# Shaping a minibinder interface against protoporphyrinogen IX dehydrogenase

The target was protoporphyrinogen IX dehydrogenase [menaquinone] from Bacillota.

Target sequence: MNTLIAYSSKYGCTKKCVDNLQKELTDNVDIINLQTPNNIDLSKYDKVIIGGSIYMGMIQKEVKEFCNNNLEILKGKQIGLFICGMQEGESINTEINENFPKELLDTSIAKAHFGGEFIISKMKFFEKMIVKMIAKTSTDKSNILKDNINKFALKMNTI

Starting binder: SNIMKELLNMTREEKKEFIWRMQEAYVEEYGPGDSEKMYNEFRNFMQDFAKDHIDNFDKDQLRKVDELIDLFREVLDKFKKEKLGQ

Predicted complex (target, then binder):
């Protein structure tokens, strides 16, 4: 069994989540960063895990492009979907549902929020000010949800 | 939450106050310097954000991005006179 993890990350948090996920998967795992050019042959994979960071309420555009450009092939795979971010509670389900095509949401075998980091120290000035003034957070935060990653991996490892 | 959509949905007067506070913070961080640089940085950030997320924005929200950039200039003209003595 071959599994692909396709992800996008603005500030490196999603990469940390992907590294934790990979350790829990039993398949042969290939990982691509959607922010870099790639020429991936999806026919090689039985399972595809797709995710990215939520930035100002929106998933990275490369994730949306990957899903849309490959939708027909992906619909035939065992699909896992994830988001990274600092959101809690009921808004998590809304953000997953708003940021992936319905066709993948309906056929996915796992959907989860992996937690995240706010790395304010890496933001440009106006980006940082908008985050600080609206989200009311001024320091870097990290809350990677390893239990959610482990539960997601268990679902992806099941036939 | 959608931070950018919250900003774009503020009233005009709420946006003006938000912009004024950002301009105060910019001057505190970088000095009163070149106000055209401040405007260009804000415009470039907003335009880049809109391009990166265009599929998540409807036509009305994209118009609000342009309106916010224009409003930033309007507030900056007043800010220069009142806070920078220009």
């Amino acid at each position: 069994m071959n599994t692909l993890i396709a992800y996008s990350s603005k500030y490196g948090c999603t990469k940390k989540c992907v590294d934790n996920l990979q350790k829990e998967l039993t398949d042969n795992v290939d990982i691509i960063n959607l922010q870099t050019p790639n020429n991936i042959d999806l026919s090689k994979y039985d399972k595809v895990i797709i995710g990215g960071s939520i930035y100002m309420g929106m998933i990275q555009k490369e994730v949306k492009e990957f899903c849309n450009n490959n939708l027909e092939i992906l619909k035939g795979k065992q699909i896992g979907l994830f988001i990274c971010g600092m959101q809690e509670g009921e808004s998590i389900n809304t953000e997953i549902n708003e940021n992936f095509p319905k066709e993948l949401l309906d056929t996915s075998i796992a959907k989860a929020h992996f937690g995240g980091e706010f790395i304010i120290s890496k933001m440009k000035f106006f980006e940082k000010m908008i985050v600080k003034m609206i989200a009311k957070t001024s320091t870097d935060k990290s809350n990677i949800l390893k239990d959610n990653i482990n539960k997601f991996a268990l679902k992806m490892n099941t036939i | 939450s959608n931070i950018m959509k919250e900003l774009l949905n503020m009233t005009r007067e709420e946006k003006k106050e938000f912009i004024w506070r950002m301009q105060e913070a910019y001057v505190e961080e970088y000095g009163p310097g070149d106000s055209e640089k401040m405007y260009n940085e804000f415009r470039n950030f907003m335009q880049d954000f809109a391009k990166d997320h265009i599929d998540n924005f409807d036509k009305d929200q994209l118009r609000k991005v342009d309106e916010l950039i224009d409003l930033f200039r309007e507030v900056l003209d007043k800010f220069k006179k009142e806070k920078l003595g220009q």

All structures here were modeled, and every statement about binding is a prediction rather than a measurement.

## The N-terminus and the helical face

The first mutant carried S1->V, at a binder serine that only grazed target M56, G57, Q87 and E95. Predicted binding was essentially unchanged, and the starting binder remained the working design. V1 hydrogen-bonded to target E95 through backbone, a contact that needs no particular side chain.

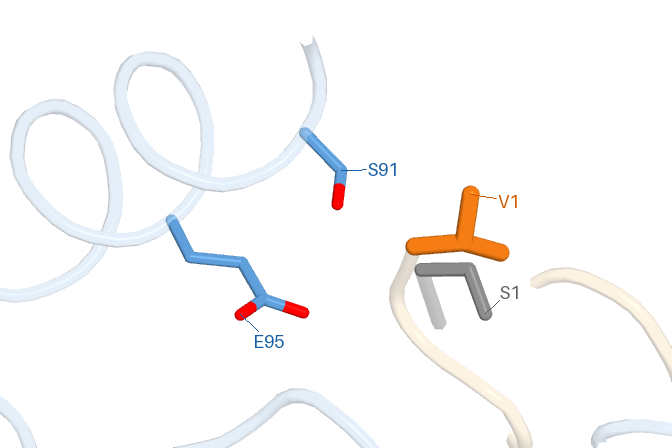
S1->V near target S91 and E95, with the old side chain gray, the new one orange and target residues blue. Only one of the repeated predictions is pictured each time, with dashes for its possible hydrogen bonds; the description keeps to bonds found in a majority of the models.

I3->M/M22->W/A25->Y/E29->F altered the binder's first two helices. I3 had rested on target M56 and I134, M22 on target F126 and M129, and A25 on target M129, while E29 brushed target F125. This mutant ranked lower and was dropped. It had no reliable pose, though three new aromatic rings on one helix may have crowded the interface.

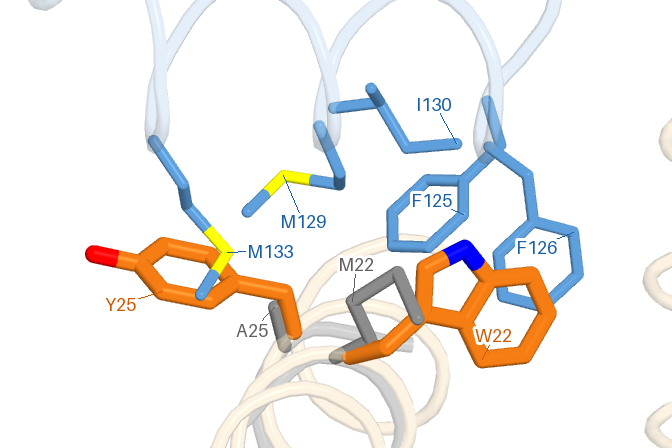
A25->Y and M22->W, overlaid on the earlier design's pose, with target F125, F126, M129, I130 and M133.

M4->Q/A25->F/E41->D/N56->T replaced residues touching target M56, M129, F126 and M58, respectively; binder N56 also hydrogen-bonded to target K64. Predicted binding was weaker, and the model could not place the mutant with confidence. Both discarded mutants had put a ring at binder position 25, hinting at limited room there, but neither isolated that change.

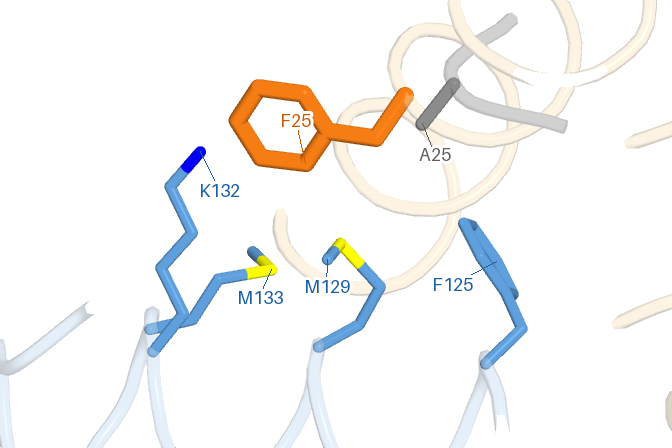
A25->F beside target F125, M129, K132 and M133.

## The end of helix 3 and its loop

H53->V changed a helix 3 histidine that lay against target M58. The mutation was computed to be favorable and entered the working design. V53 reached both target Y55 and M58, suggesting that a compact nonpolar side chain suited this patch. Binder M4 and K51 gained backbone hydrogen bonds to target M56 and K61, while binder D52 lost its salt bridge to target K61 and binder N56 lost its contacts.

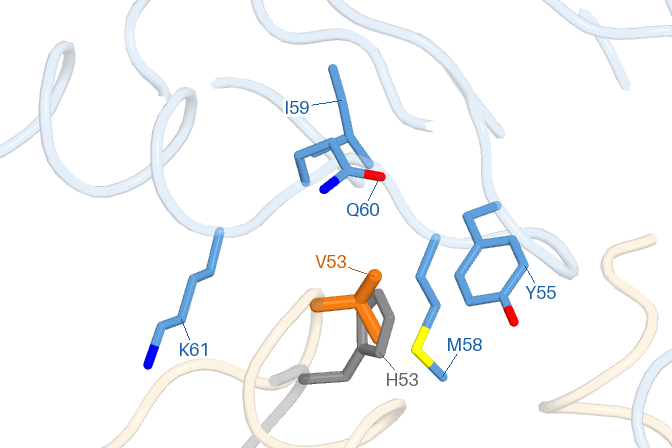
H53->V among target Y55, M58, I59, Q60 and K61.

Next came S1->V/D52->E/D55->L. Binder S1 now skimmed target Q87 and S91, D52 formed a salt bridge with target K10 and a backbone hydrogen bond with target K61, and D55 had no steady partner. The mutant came out ahead in the prediction, and all three mutations were kept.

E52 preserved both bonds and added packing on target Y55. L55 lay along target K64 and E65, whose side chains have nonpolar stems, and V1 made a backbone hydrogen bond to target S91. Since S1->V had been neutral earlier, the other two mutations were the likelier contributors.

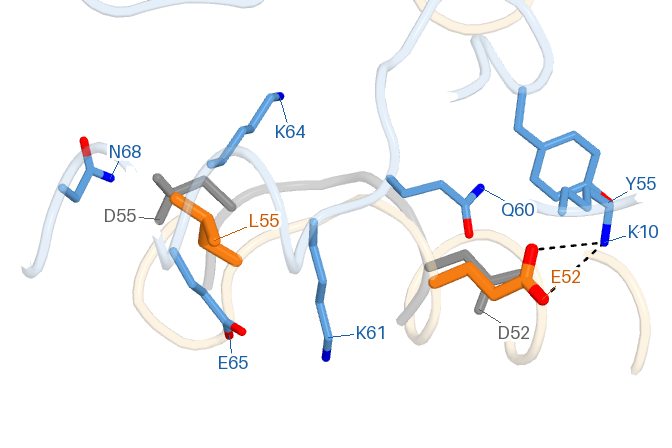
D52->E and D55->L with target K10, Y55, Q60, K61, K64, E65 and N68.

I54->M replaced a loop residue in only faint contact with target K61. The mutant ranked lower and was set aside. M54 found no steady partner. Binder N56 and F57 gained contacts, but distant I3 lost its backbone hydrogen bond to target M56 and its packing on target V131 and A135. The isoleucine may therefore have helped position the binder indirectly.

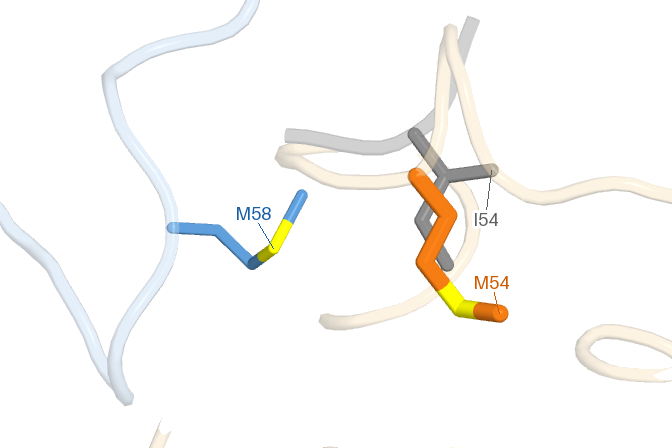
I54->M near target M58.

## Helix 3 and its neighbors

F45->W enlarged a binder ring set against target M56, F126, E127 and I130. The ranking held level, so the phenylalanine stayed. W45 added a hydrogen bond to target Y55, as its indole NH allows, but no longer packed on target F126. The gain and loss perhaps canceled.

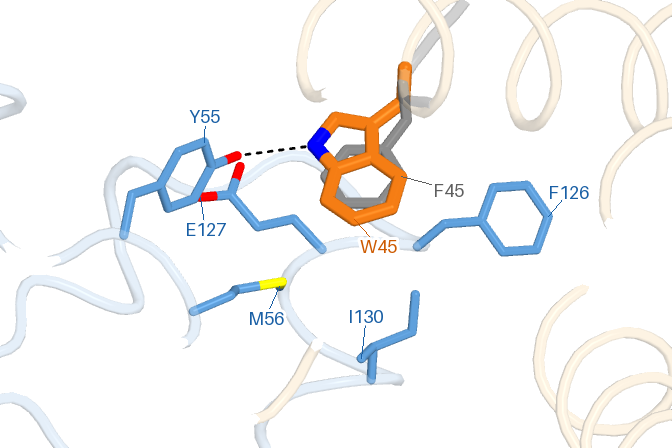
F45->W with target Y55, M56, F126, E127 and I130.

N40->Q/D58->E lengthened two binder residues, neither in steady contact with the target. The pair was expected to enhance affinity and was carried forward. Q40 still had no partner, whereas E58 formed a salt bridge with target K64. Its extra methylene plausibly brought the charge within reach, although it was not tested alone. Binder V53 also gained a backbone hydrogen bond to target K64.

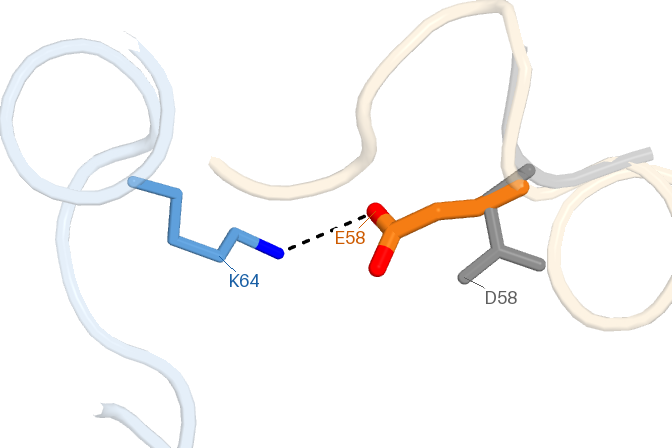
D58->E beside target K64.

F42->H changed one of the binder rings surrounding target F126. Predicted binding was far weaker, and the working design kept F42. No dependable pose emerged. A smaller, polar imidazole probably made a poor wall for this hydrophobic pocket, and may also have unsettled the binder's own core.

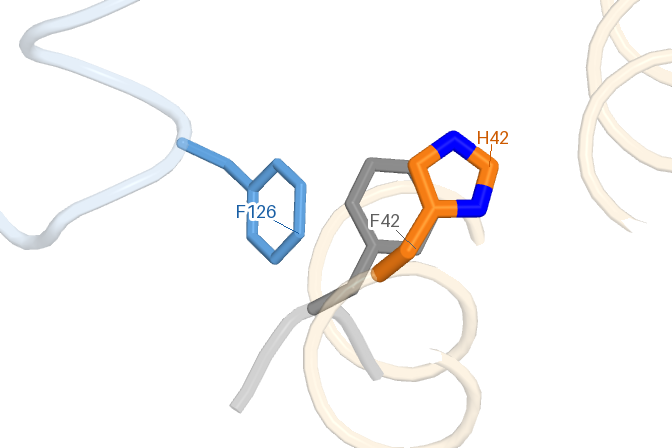
F42->H next to target F126.

In E6->T/E41->D/F45->W/Q61->L, the original E6 touched target I134, E41 touched target F126, F45 covered target M56, F126, E127 and I130, and Q61 grazed target M58. This combination ranked higher and became the working design.

T6 and D41 kept their predecessors' partners. W45 again traded target F126 for the hydrogen bond to target Y55, and now also reached target K124. From helix 4, L61 packed against target M58, a good nonpolar match. With four simultaneous changes, and W45 previously neutral, none could be singled out.

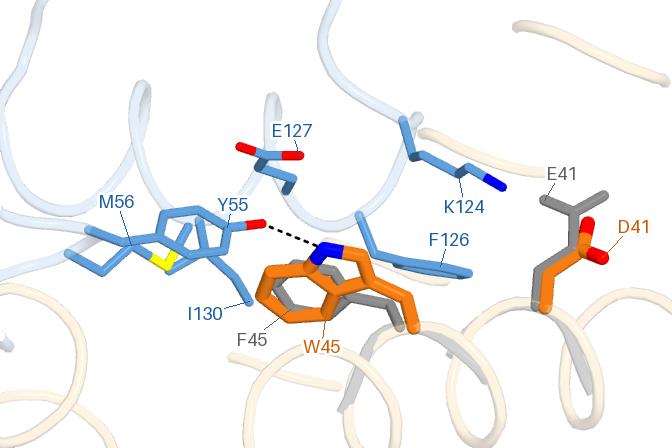
F45->W and E41->D with target Y55, M56, K124, F126, E127 and I130.

## The loop and the hydrophobic patches

L55->P altered the binder loop where it rested on target K61, K64 and E65. The mutant came out ahead in the prediction, and proline was retained. P55 kept all three partners. Binder E52 gained packing and a hydrogen bond with target Q60, and F57 reached target K64, although V1 and V53 each lost a backbone hydrogen bond. Proline restricts the backbone, so it may have held the loop in a useful shape.

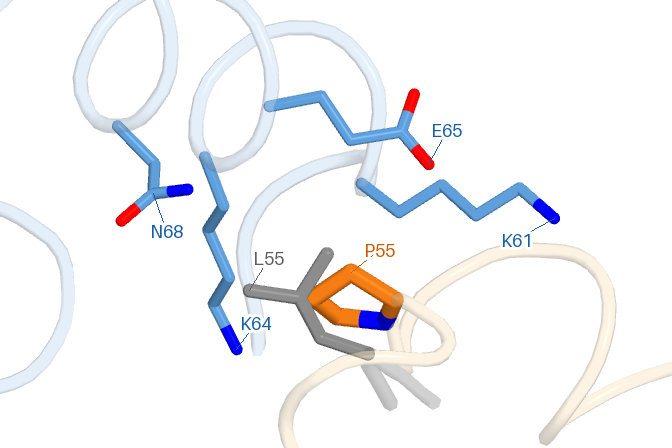
L55->P against target K61, K64, E65 and N68.

W45->K/E52->M/V53->N/F57->K replaced four well-connected residues. W45 bridged target Y55, M56, K124, E127 and I130; E52 engaged target K10, Y55, Q60 and K61; V53 touched target Y55 and M58; and F57 lay on target K64, E65 and N68. The mutant ranked far lower and was discarded. Its placement was uncertain, but making three hydrophobic residues polar while removing a salt-bridging acid likely stripped away much of the interface.

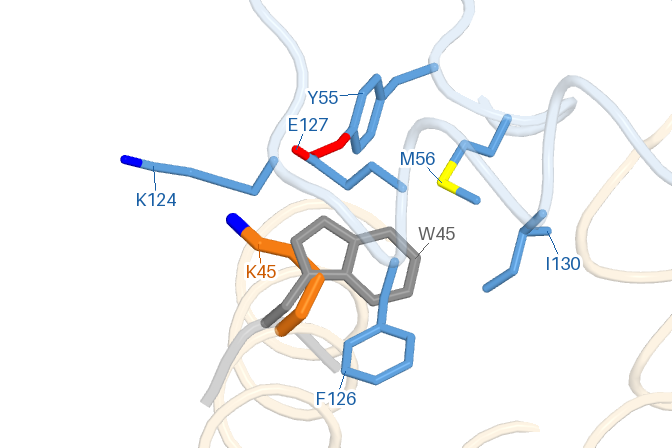
W45->K with target Y55, M56, K124, F126, E127 and I130.

F18->L/N56->P paired a helix 2 ring that spanned target I130, M133 and I134 with a loop residue lacking steady contacts. These mutations were expected to reduce affinity and were not kept. L18 reached only target M133, and P56 just brushed target E65. Binder L7 and M10 picked up target I134, but K5 and L61 lost target M58, and A25 lost target M129. Leucine may have been too small for the patch, though the proline could share the blame.

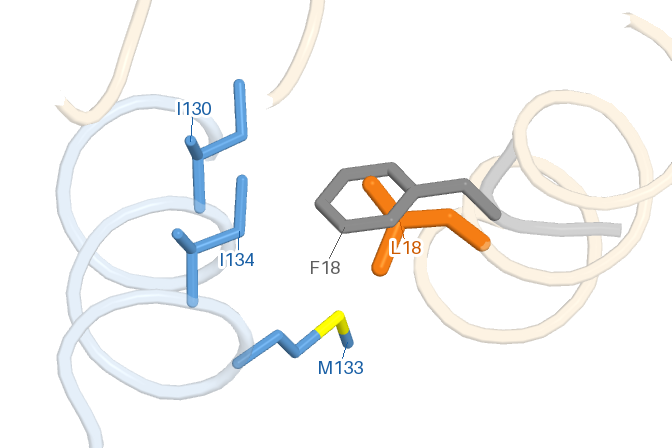
F18->L beside target I130, M133 and I134.

I54->F revisited the loop isoleucine, then lightly touching target M58 and K61. The mutation was computed to be unfavorable, so I54 stayed. F54 did pack on target M58, but binder L61 lost that contact and E52 lost its packing on target Q60. As with methionine here, the backbone hydrogen bond from binder I3 to target M56 disappeared, again suggesting that isoleucine supported the overall fit.

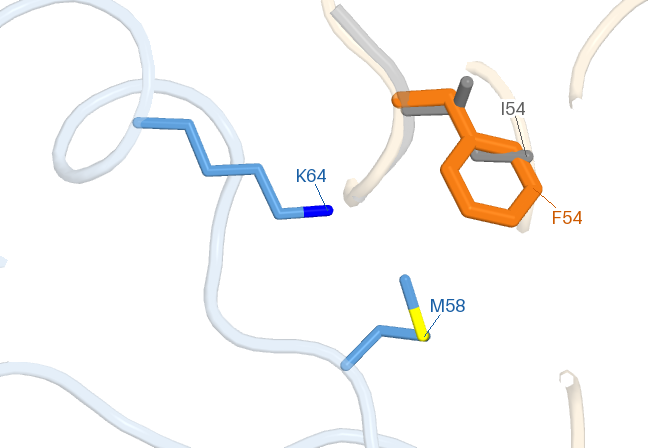
I54->F near target M58 and K64.

Y26->H/F57->V exchanged two aromatics, Y26 on target F125 and F126, and F57 on target K64, E65 and N68. Predicted binding was much weaker, leaving the working design unchanged. H26 retained both partners, but V57 had none, and binder E58 lost its salt bridge to target K64. The contacts pointed toward the loop, although a more polar ring at position 26 may also have been costly.

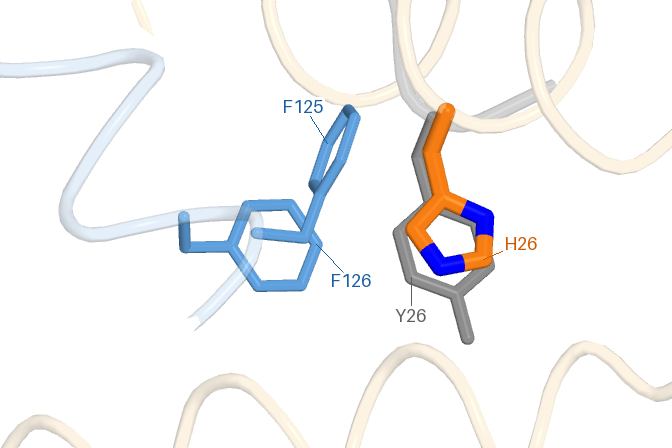
Y26->H against target F125 and F126.

Y26->L/E29->D/K51->M/L61->W touched both regions. Y26 had packed on target F125 and F126, E29 on target F125, and L61 on target M58, while K51 made a backbone hydrogen bond to target K61. The mutant fell far behind in the prediction and was dropped. Without a trustworthy pose, lost aromatic packing and crowding by W61 remained only possible explanations.

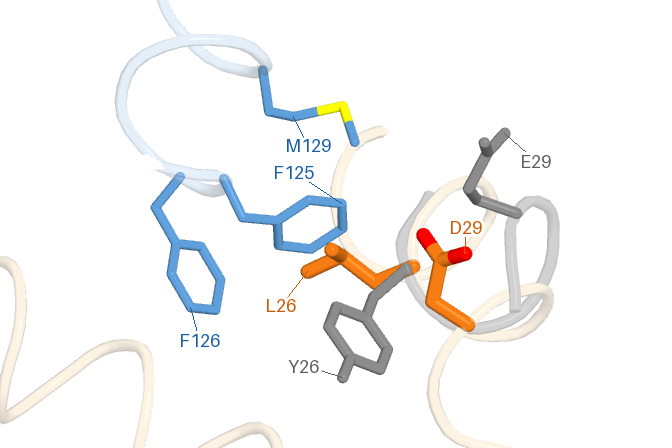
Y26->L and E29->D with target F125, F126 and M129.

## The whole interface

The best design was the working design obtained with L55->P. It ranked far higher than the start and had a confidently predicted interface. Altogether it carried S1->V/E6->T/N40->Q/E41->D/F45->W/E52->D's reverse, D52->E, along with H53->V/D55->P/D58->E/Q61->L.

Final binder: VNIMKTLLNMTREEKKEFIWRMQEAYVEEYGPGDSEKMYQDFRNWMQDFAKEVIPNFEKDLLRKVDELIDLFREVLDKFKKEKLGQ

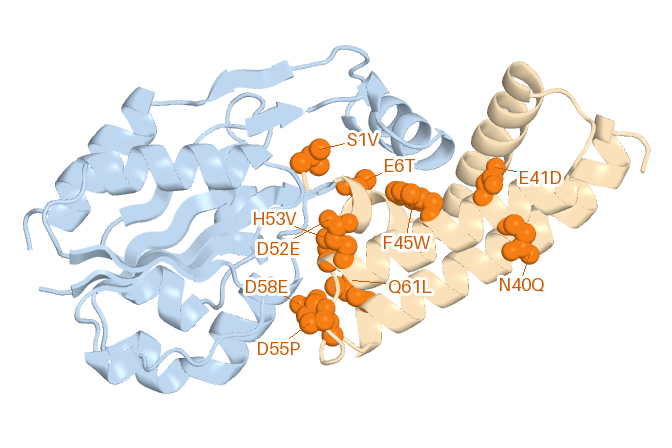
The final complex, with the target pale blue, the binder pale orange and side chains that differ from the start as orange spheres.

The predictions favored broad nonpolar coverage of the target helix from F125 to I134, with binder F18, M22, Y26 and F42 in place and either phenylalanine or tryptophan at position 45. Around target Y55, M56 and M58, they favored compact hydrophobic V53 and L61 alongside the unchanged I3, M4 and F49. At the polar rim, the preferred designs had glutamates at binder positions 52 and 58 reaching target K10 and K64, with proline at 55 and an aromatic ring at 57.

The predictions argued against histidine at binder position 42 and against methionine or phenylalanine in place of I54. Less certainly, because the mutations came in groups, they disfavored bulky rings at position 25, shrinking the aromatics at 18, 26 and 57, and placing polar side chains at 45 and 53.